Antibody Fv variants against a Corynebacterium acyl carrier protein

The target was an acyl carrier protein from Corynebacterium, or possibly one domain of it.

Target sequence: MAVVSPQLTLNIREIISSATGLTVDEVDPTKALTKDLGIDSLSMVDIAVRCEDAFGVRMDDGVMANLATAEDVAEFIASHATRGLPEA

Starting Fv: VH: EVQLLESGGGLVQPGGSLRLSCAASGFTLKNQYMSWVRQAPGKGLEWVSTIQDSETFKYDAESVKGRFTISRDNSKNTLYLQMNSLRAEDTAVYYCAKYTFLGSVGDYVNVLYPWGQGTLVTVSS VL: QSALTQPRSVSGSPGQSVTISCTGTRSDVGGYESVSWYQQHPGKAPKVIIYDDSRRPSGVPDRFSGSKSGNTASLTISGLQAEDEADYYCSALEDLKILFGGGTKVTVL

This is the structural model for those sequences.
């Protein structure tokens, strides 16, 4: 059981808020992005691209289909972190 | 190579305005988190402002809130700091820095990297 | 809201070790947020030397080490060299705001 920092979770909720127009409070981390929050498929793609750009992870269509909530997105990003500081 | 280059510093009178620029090269500024940090002569580092992946989420230090505005132009790959109602205590070298997310065990952590070289703002009569 | 507390200066002879403390609160140093350390030589921009409390970026010598216990983080420079003479700043987050310590000048005698 991994504990994801509140800061990463908040960053994910802010990205979703920016992509969808929902407020951060409306992006409940435990609610389903599509079923409960009504986020459409185009916005889901936008969220994935923003997360890929910010965190340096890959989020293809198969990955996004299995990520139901903002909490799931945060956990995926945390578990696939590979980026370190580049040398000089 | 990833680089940040500040410009726009100079001498300005109290109450005046100045816009700083930070040109990014070697990476695309769009959707990146960026910060301004300043350092008064002979003093320590002071965080000024951070812009998140969009214009919607910005955080400012209390000392500059309402007077300074961080923004970016993705088509020019450039970050800005609009400084209004300048005061003598705003005199400092202003650095831009990328607010970078790095992998950690089961999480991400944040670091300011890279930094630009800084641009000097002097607020004096 | 509050600055992180560092000593104003520390000094050591070449080859010795120096330790710089960074004391904050439970909500910044002691909480979920990681501590980073920046080195700044005169006239230069800061450079990150420690992040995530104790990790070194590639290219930073292993004589730089970081640790954290409770609300206090520490940077230790072992095998002190002349080029280590610089100002050192700790940093942490509090509610997405970036905090810095007041800075510590390291002098190599």
């Amino acid at each position: 059981m991994a504990v994801v920092s509140p800061q990463l979770t908040l960053n994910i909720r802010e990205i979703i808020s920016s992509a969808t127009g929902l407020t951060v409070d409306e992006v409940d981390p435990t609610k389903a992005l599509t079923k409960d929050l009504g986020i459409d498929s185009l916005s889901m793609v936008d969220i994935a691209v923003r997360c890929e750009d910010a965190f340096g992870v890959r989020m293809d269509d198969g990955v996004m289909a299995n990520l139901a909530t903002a909490e799931d997105v945060a956990e995926f990003i945390a578990s696939h972190a590979t980026r370190g500081l580049p040398e000089a | 190579e990833v680089q940040l280059l500040e410009s726009g510093g100079g001498l300005v009178q109290p109450g005046g305005s100045l816009r700083l620029s930070c040109a990014a090269s070697g990476f695309t500024l769009k959707n990146q988190y960026m910060s301004w940090v300043r350092q008064a002569p002979g003093k320590g580092l002071e965080w000024v402002s951070t812009i998140q992946d969009s214009e919607t989420f910005k955080y400012d230090a209390e000392s500059v809130k309402g007077r300074f505005t961080i923004s970016r132009d993705n088509s020019k790959n450039t970050l800005y700091l609009q400084m209004n109602s300048l005061r003598a205590e705003d005199t400092a070298v202003y650095y831009c820095a990328k607010y970078t997310f790095l992998g950690s065990v089961g999480d991400y952590v944040n670091v300011l990297y890279p930094w630009g070289q800084g641009t000097l703002v002097t607020v004096s009569s | 809201q509050s600055a992180l507390t560092q000593p104003r200066s520390v000094s050591g002879s070449p080859g010795q070790s120096v330790t710089i403390s960074c004391t904050g609160t439970r909500s910044d140093v002691g909480g979920y947020e990681s501590v980073s350390w920046y080195q700044q030589h005169p006239g230069k921009a800061p450079k990150v030397i420690i992040y995530d409390d104790s990790r070194r970026p590639s290219g930073v010598p292993d004589r730089f080490s970081g640790s954290k216990s409770g609300n206090t983080a520490s940077l230790t420079i072992s095998g002190l060299q002349a080029e280590d003479e610089a100002d050192y700043y700790c940093s942490a987050l509090e509610d997405l705001k970036i905090l810095f310590g007041g800075g510590t000048k390291v002098t190599v005698l």

The site covered target helices around Gln7 to Ser18 and Arg50 to Phe55, together with the C-terminal stretch from Ile77 to Glu87. Numbering ran sequentially along each chain, not by an antibody scheme. All structures and binding calls were predicted, not measured. Each variant was made from the template, the best design at that point.

Variant 1. The changes were tryptophan in place of heavy-chain Asn31, which hydrogen-bonded to target Asp53, and phenylalanine in place of heavy-chain Val111, which grazed target Leu85. In the prediction, the pair seemed to hurt binding. No reliable pose emerged, and either bulky ring could have been responsible.

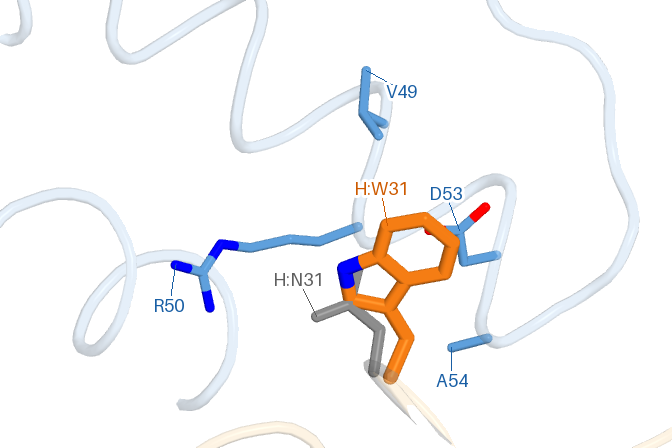
Tryptophan in place of heavy-chain Asn31, laid onto the template's pose near target Arg50 and Asp53, with the old side chain gray, the new one orange and target residues blue. Each close-up shows one of several predicted models, with close polar atoms joined by dashes; the description keeps to bonds found in a majority of the models.

Variant 2. Methionine went in place of heavy-chain Asp107, which lightly touched target Ser5, Leu8, Ala78 and Ala81. The computed call was roughly flat, and the template stayed. Methionine only brushed target Val3 and Ala78, and heavy-chain Gly103 lost its backbone hydrogen bond to target Arg83. The acid appeared dispensable here.

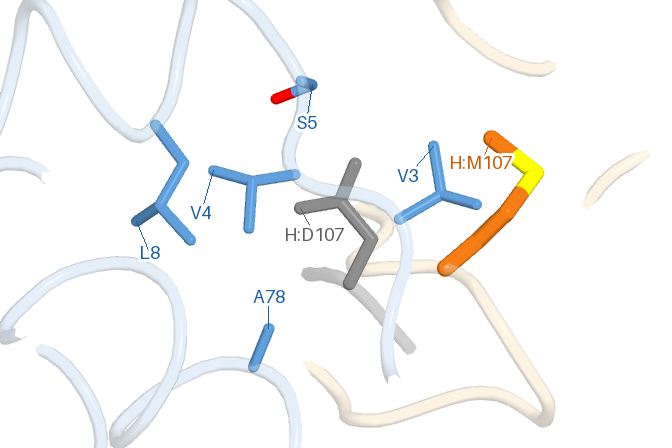
Methionine in place of heavy-chain Asp107, with target Val3, Ser5, Leu8 and Ala78.

Variant 3. Phenylalanine went in place of heavy-chain Tyr59, which hydrogen-bonded to target Glu14. The predicted outcome was a loss of affinity. No dependable pose was found. Since only the hydroxyl was removed, its bond to the carboxylate probably mattered.

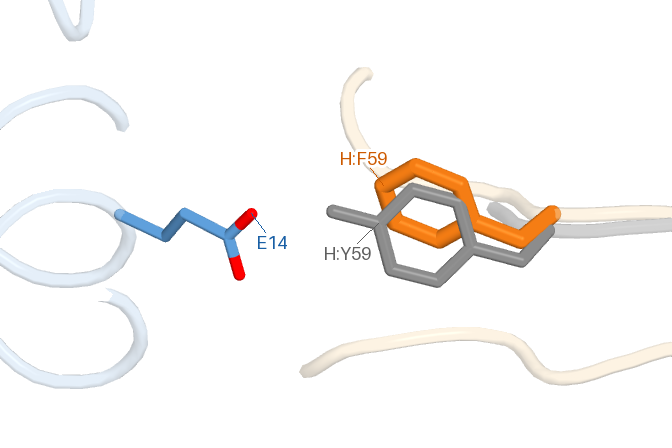
Phenylalanine in place of heavy-chain Tyr59, laid onto the template's pose beside target Glu14.

Variant 4. Glutamine went in place of heavy-chain Thr56, which grazed target Ser18. The model suggested little effect on recognition, and the change was not kept. Glutamine touched the same serine just as lightly, as expected of a peripheral position.

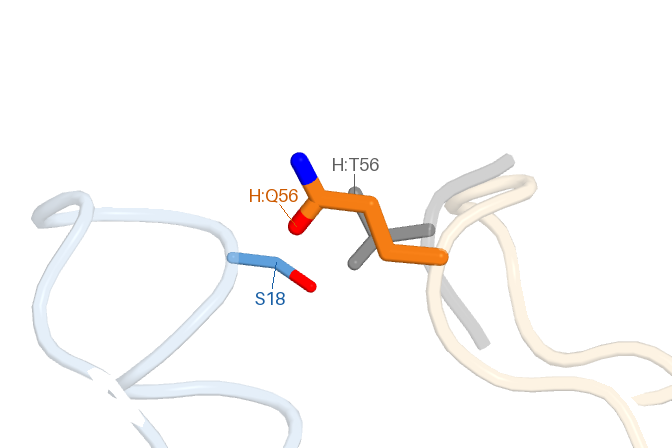
Glutamine in place of heavy-chain Thr56, with target Ser18.

Variant 5. Asparagine went in place of both light-chain Leu93, which had no stable target contact, and light-chain Leu96, which packed against target Gln7 and Leu10. Carrying both, the binder improved in predicted binding and became the template. Light-chain Asn96 hydrogen-bonded to target Gln7, light-chain Asn93 made no lasting contact, and heavy-chain Phe101 lost its packing against target Asn11. An amide partner may have suited the glutamine, but neither change was tested alone.

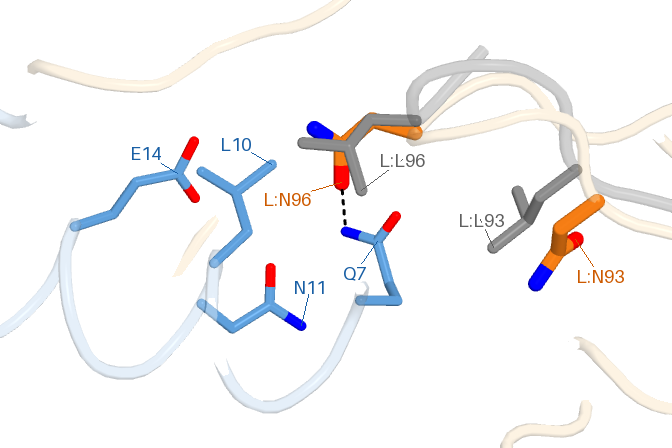
Asparagine in place of light-chain Leu93 and Leu96, with target Gln7 and Leu10.

Variant 6. Arginine went in place of heavy-chain Gly106, which brushed target Ala2 and Val3. The change seemed to hurt modelled binding badly. No credible pose remained to explain this, though a long cationic side chain may have been unwelcome beside the target's N-terminus.

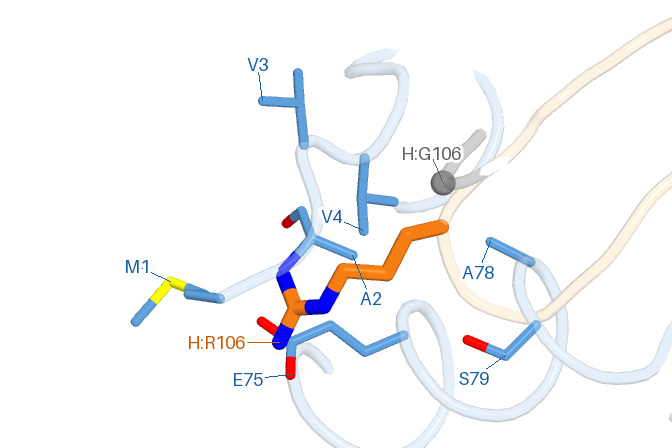
Arginine in place of heavy-chain Gly106, laid onto the template's pose near target Ala2, Val3 and Ala78.

Variant 7. Valine went in place of heavy-chain Leu102, which lay against target Gly84 and Leu85. Predicted binding went up, and this became the template. Valine kept both contacts, while light-chain Tyr32 came away from target Val3, Ser5 and Pro6. The smaller hydrophobe apparently sufficed, but the contacts did not explain the gain.

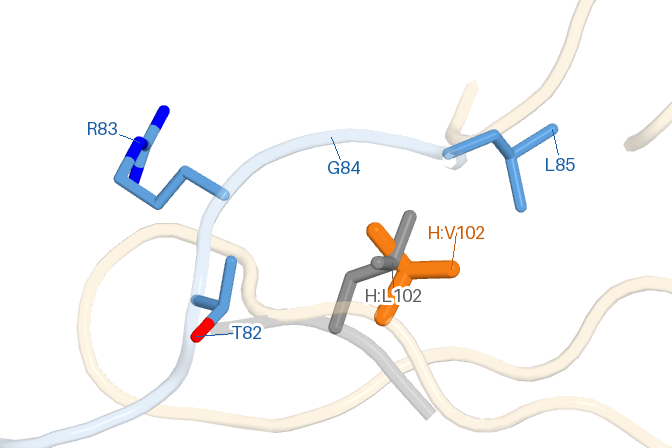
Valine in place of heavy-chain Leu102, with target Gly84 and Leu85.

Variant 8. Leucine went in place of heavy-chain Phe57, which packed against target Glu14, Ser17 and Val24, and tryptophan in place of heavy-chain Phe101, which met target Asn11 and Phe55. The predicted outcome was a large loss of affinity. No reliable pose formed. The indole may have crowded the interface, but the two effects could not be separated.

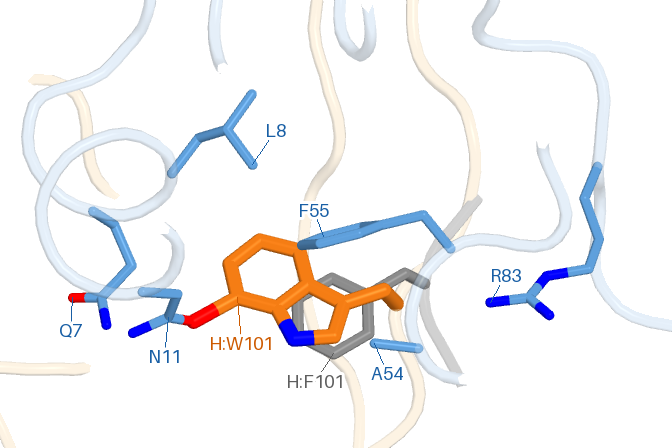
Tryptophan in place of heavy-chain Phe101, with target Asn11, Ala54 and Phe55.

Variant 9. Aspartate went in place of heavy-chain Val105, which grazed target Arg83. The model suggested that this hindered recognition. Aspartate stayed in marginal contact and formed no salt bridge, so its charge may have cost solvation without a return.

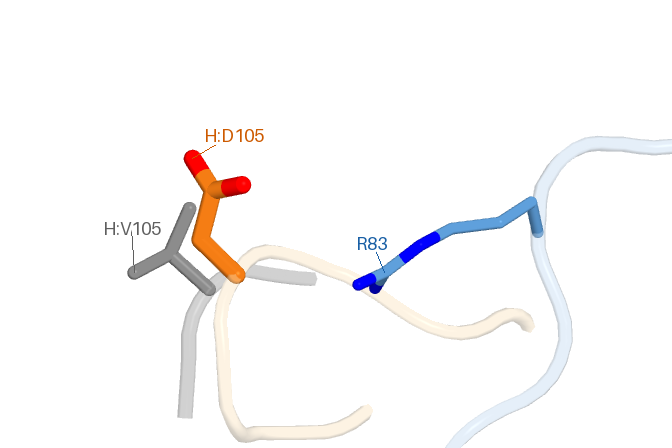
Aspartate in place of heavy-chain Val105, with target Arg83.

Variant 10. Isoleucine went in place of heavy-chain Gly103, whose backbone hydrogen-bonded to that of target Thr82. Carrying it, the binder was severely impaired in predicted binding. The bond disappeared, although isoleucine packed against target Ala81 and light-chain Tyr32 reached target Val3. Glycine probably allowed a close backbone approach that a branched side chain prevented.

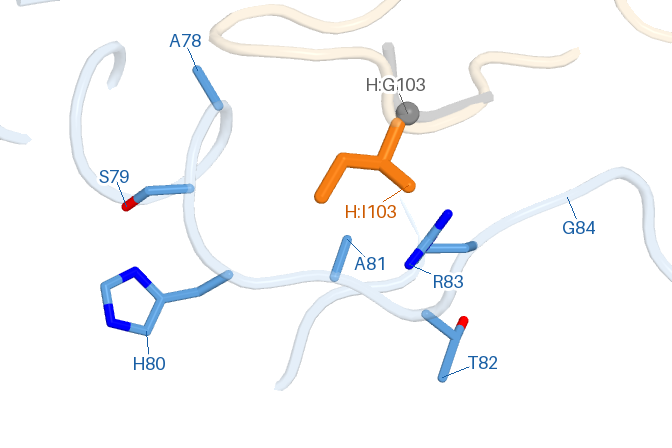
Isoleucine in place of heavy-chain Gly103, with target Ala81, Thr82 and Arg83.

Variant 11. Glutamate went in place of heavy-chain Asp53, which touched target Ile15 and formed a salt bridge with target Arg50. The change seemed to hurt computed binding. Glutamate kept both interactions and added a hydrogen bond to target Ser18, so the contacts left the loss unexplained.

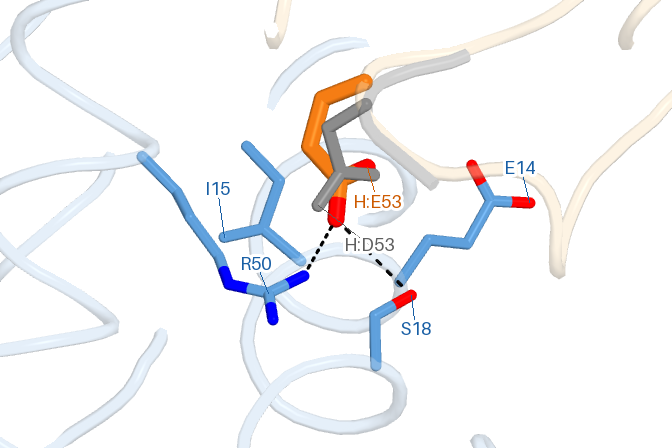
Glutamate in place of heavy-chain Asp53, with target Ile15, Ser18 and Arg50.

Variant 12. Aspartate went in place of heavy-chain Gly106, which brushed target Ala2, Val3, Val4 and Ala78, and glutamate in place of light-chain Arg55, which hydrogen-bonded to the backbone of target Arg83. The computed call for binding was down. The aspartate only grazed target Val3 and Ala78, and the glutamate had no stable contact. Losing arginine's hydrogen bond was a plausible cause, though not an isolated one.

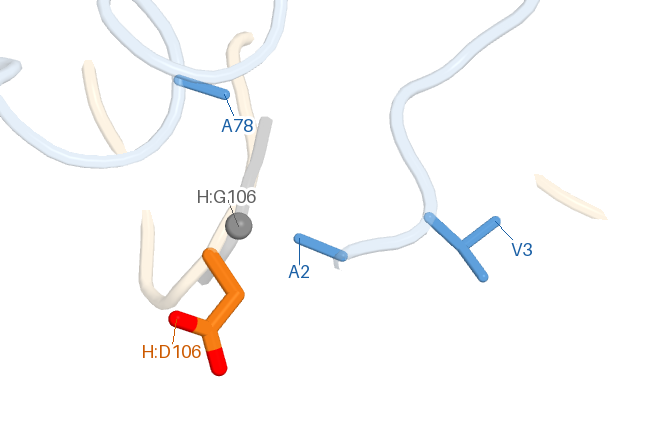
Aspartate in place of heavy-chain Gly106, with target Ala2, Val3 and Ala78.

Variant 13. Tyrosine went in place of heavy-chain Gln52, which hydrogen-bonded to target Glu14. The predicted outcome was a gain of affinity, making this the template. Tyrosine packed against target Ile15 and Ser18 and hydrogen-bonded to target Arg50. Heavy-chain Tyr33 traded packing against target Ala54 for hydrogen bonds to target Asn11 and Glu14, and some neighboring packing shifted. A ring with a polar tip probably suited this mixed surface.

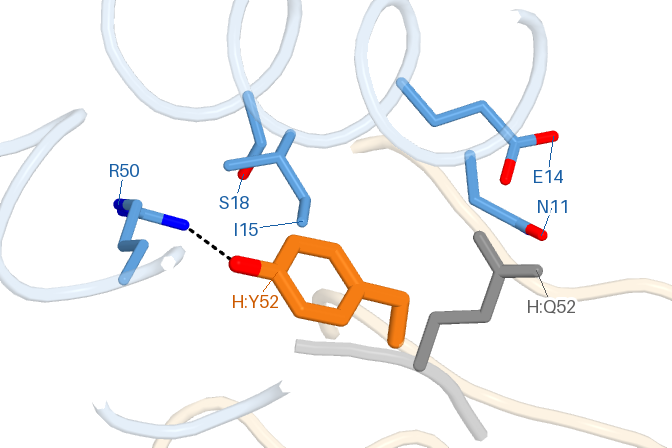
Tyrosine in place of heavy-chain Gln52, with target Glu14, Ile15, Ser18 and Arg50.

Variant 14. Valine went in place of heavy-chain Gln32, which hydrogen-bonded to the backbone of target Asp53. The model suggested poorer recognition. Valine only skimmed that residue, while light-chain Tyr32 regained target Pro6. Losing the amide's reach and hydrogen bond was the likely cost.

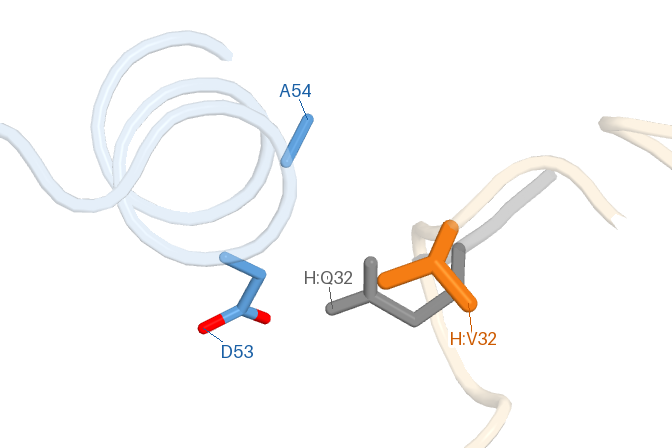
Valine in place of heavy-chain Gln32, with target Asp53 and Ala54.

Variant 15. Glutamate went in place of heavy-chain Gly106, which lightly touched target Ala2, Val3 and Ala78. Carrying it, the binder was about unchanged in predicted binding, and the template stayed. Glutamate packed against target Ala2, light-chain Tyr32 gained target Pro6, and heavy-chain Asp107 lost packing against target Ser5. Size alone therefore seemed unlikely to explain arginine's earlier penalty.

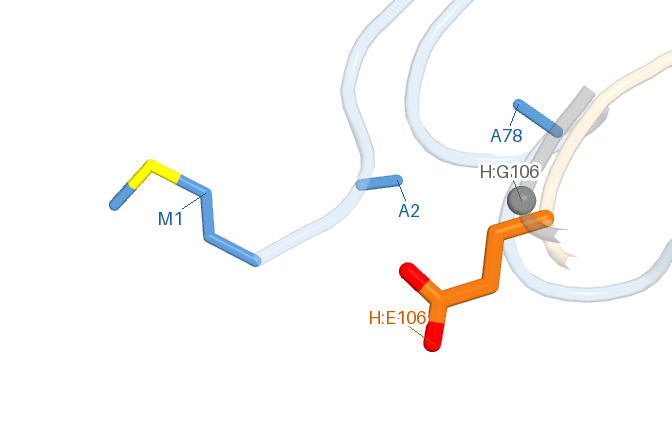
Glutamate in place of heavy-chain Gly106, with target Met1, Ala2 and Ala78.

Variant 16. Leucine went in place of heavy-chain Asn31, which packed against target Arg50 and Asp53 and hydrogen-bonded to the latter. The change seemed to hurt predicted binding greatly. Leucine retained only the packing against target Arg50. This charged patch apparently wanted a small polar partner, consistent with variant 1.

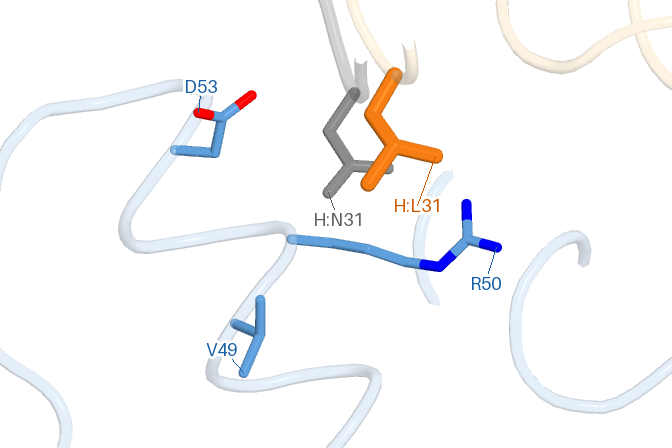
Leucine in place of heavy-chain Asn31, with target Arg50 and Asp53.

Variant 17. Isoleucine went in place of heavy-chain Phe57, which packed against target Glu14, Ser17, Ser18 and Val24. The computed call for binding was up, and this became the template. Isoleucine touched only target Glu14, and heavy-chain Tyr33 lost a hydrogen bond to target Asn11. The ring appeared unnecessary, but the thinner contacts did not account for the gain.

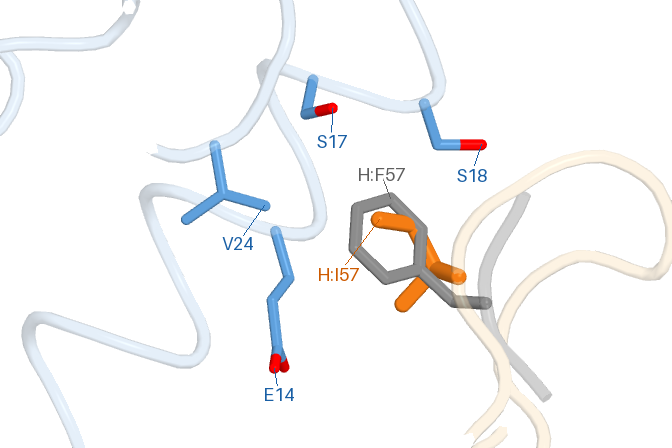
Isoleucine in place of heavy-chain Phe57, with target Glu14, Ser17, Ser18 and Val24.

Variant 18. Isoleucine went in place of heavy-chain Phe101, which packed against target Asn11, Ala54 and Phe55. The predicted outcome was a loss of affinity. Isoleucine lost target Ala54, although heavy-chain Asn110 gained contacts with target Gln7 and Asn11. The flat phenyl ring probably filled this space better.

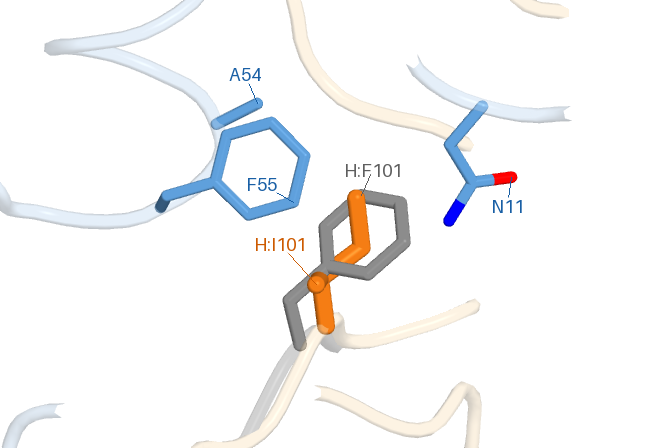
Isoleucine in place of heavy-chain Phe101, with target Asn11, Ala54 and Phe55.

The best design was variant 17, carrying heavy-chain Tyr52, Ile57 and Val102 and light-chain Asn93 and Asn96. Its predicted binding was far better than the start's, and its interface was modelled with confidence.

Final Fv: VH: EVQLLESGGGLVQPGGSLRLSCAASGFTLKNQYMSWVRQAPGKGLEWVSTIYDSETIKYDAESVKGRFTISRDNSKNTLYLQMNSLRAEDTAVYYCAKYTFVGSVGDYVNVLYPWGQGTLVTVSS VL: QSALTQPRSVSGSPGQSVTISCTGTRSDVGGYESVSWYQQHPGKAPKVIIYDDSRRPSGVPDRFSGSKSGNTASLTISGLQAEDEADYYCSANEDNKILFGGGTKVTVL

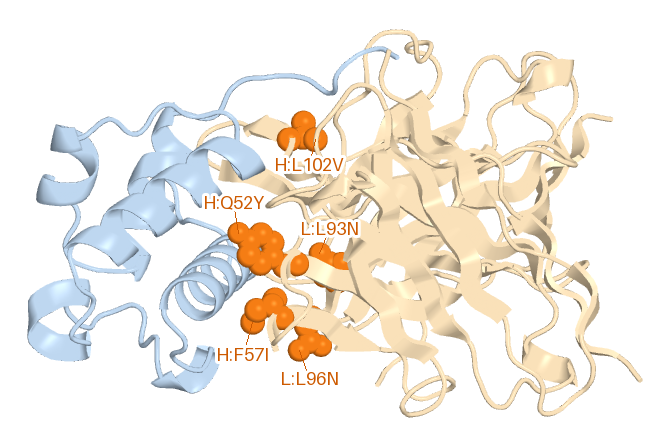
The final complex, with the target pale blue, the binder pale orange and side chains that differ from the start as orange spheres.

The predictions favored hydrogen-bonding partners along the target's polar helices: heavy-chain Asn31 and Gln32 at target Asp53, heavy-chain Tyr33 and Tyr59 at target Glu14, and heavy-chain Tyr52 spanning target Ile15, Ser18 and Arg50. Aspartate was preferred to glutamate at heavy-chain 53, and isoleucine to phenylalanine at heavy-chain 57. The light-chain asparagines were favored only as a pair.

Around target Phe55, the predictions favored the ring of heavy-chain Phe101, alongside heavy-chain Tyr108, which was never varied. Target Leu85 was covered by the compact heavy-chain Val102, with heavy-chain Tyr113 and light-chain Tyr51 and Pro57, while heavy-chain Gly103 bonded to the target backbone nearby. The predictions argued against replacing hydrogen-bonding groups with purely nonpolar ones at heavy-chain 31, 32 or 59, and against a bulky side chain at heavy-chain 103, aspartate at heavy-chain 105 or arginine at heavy-chain 106.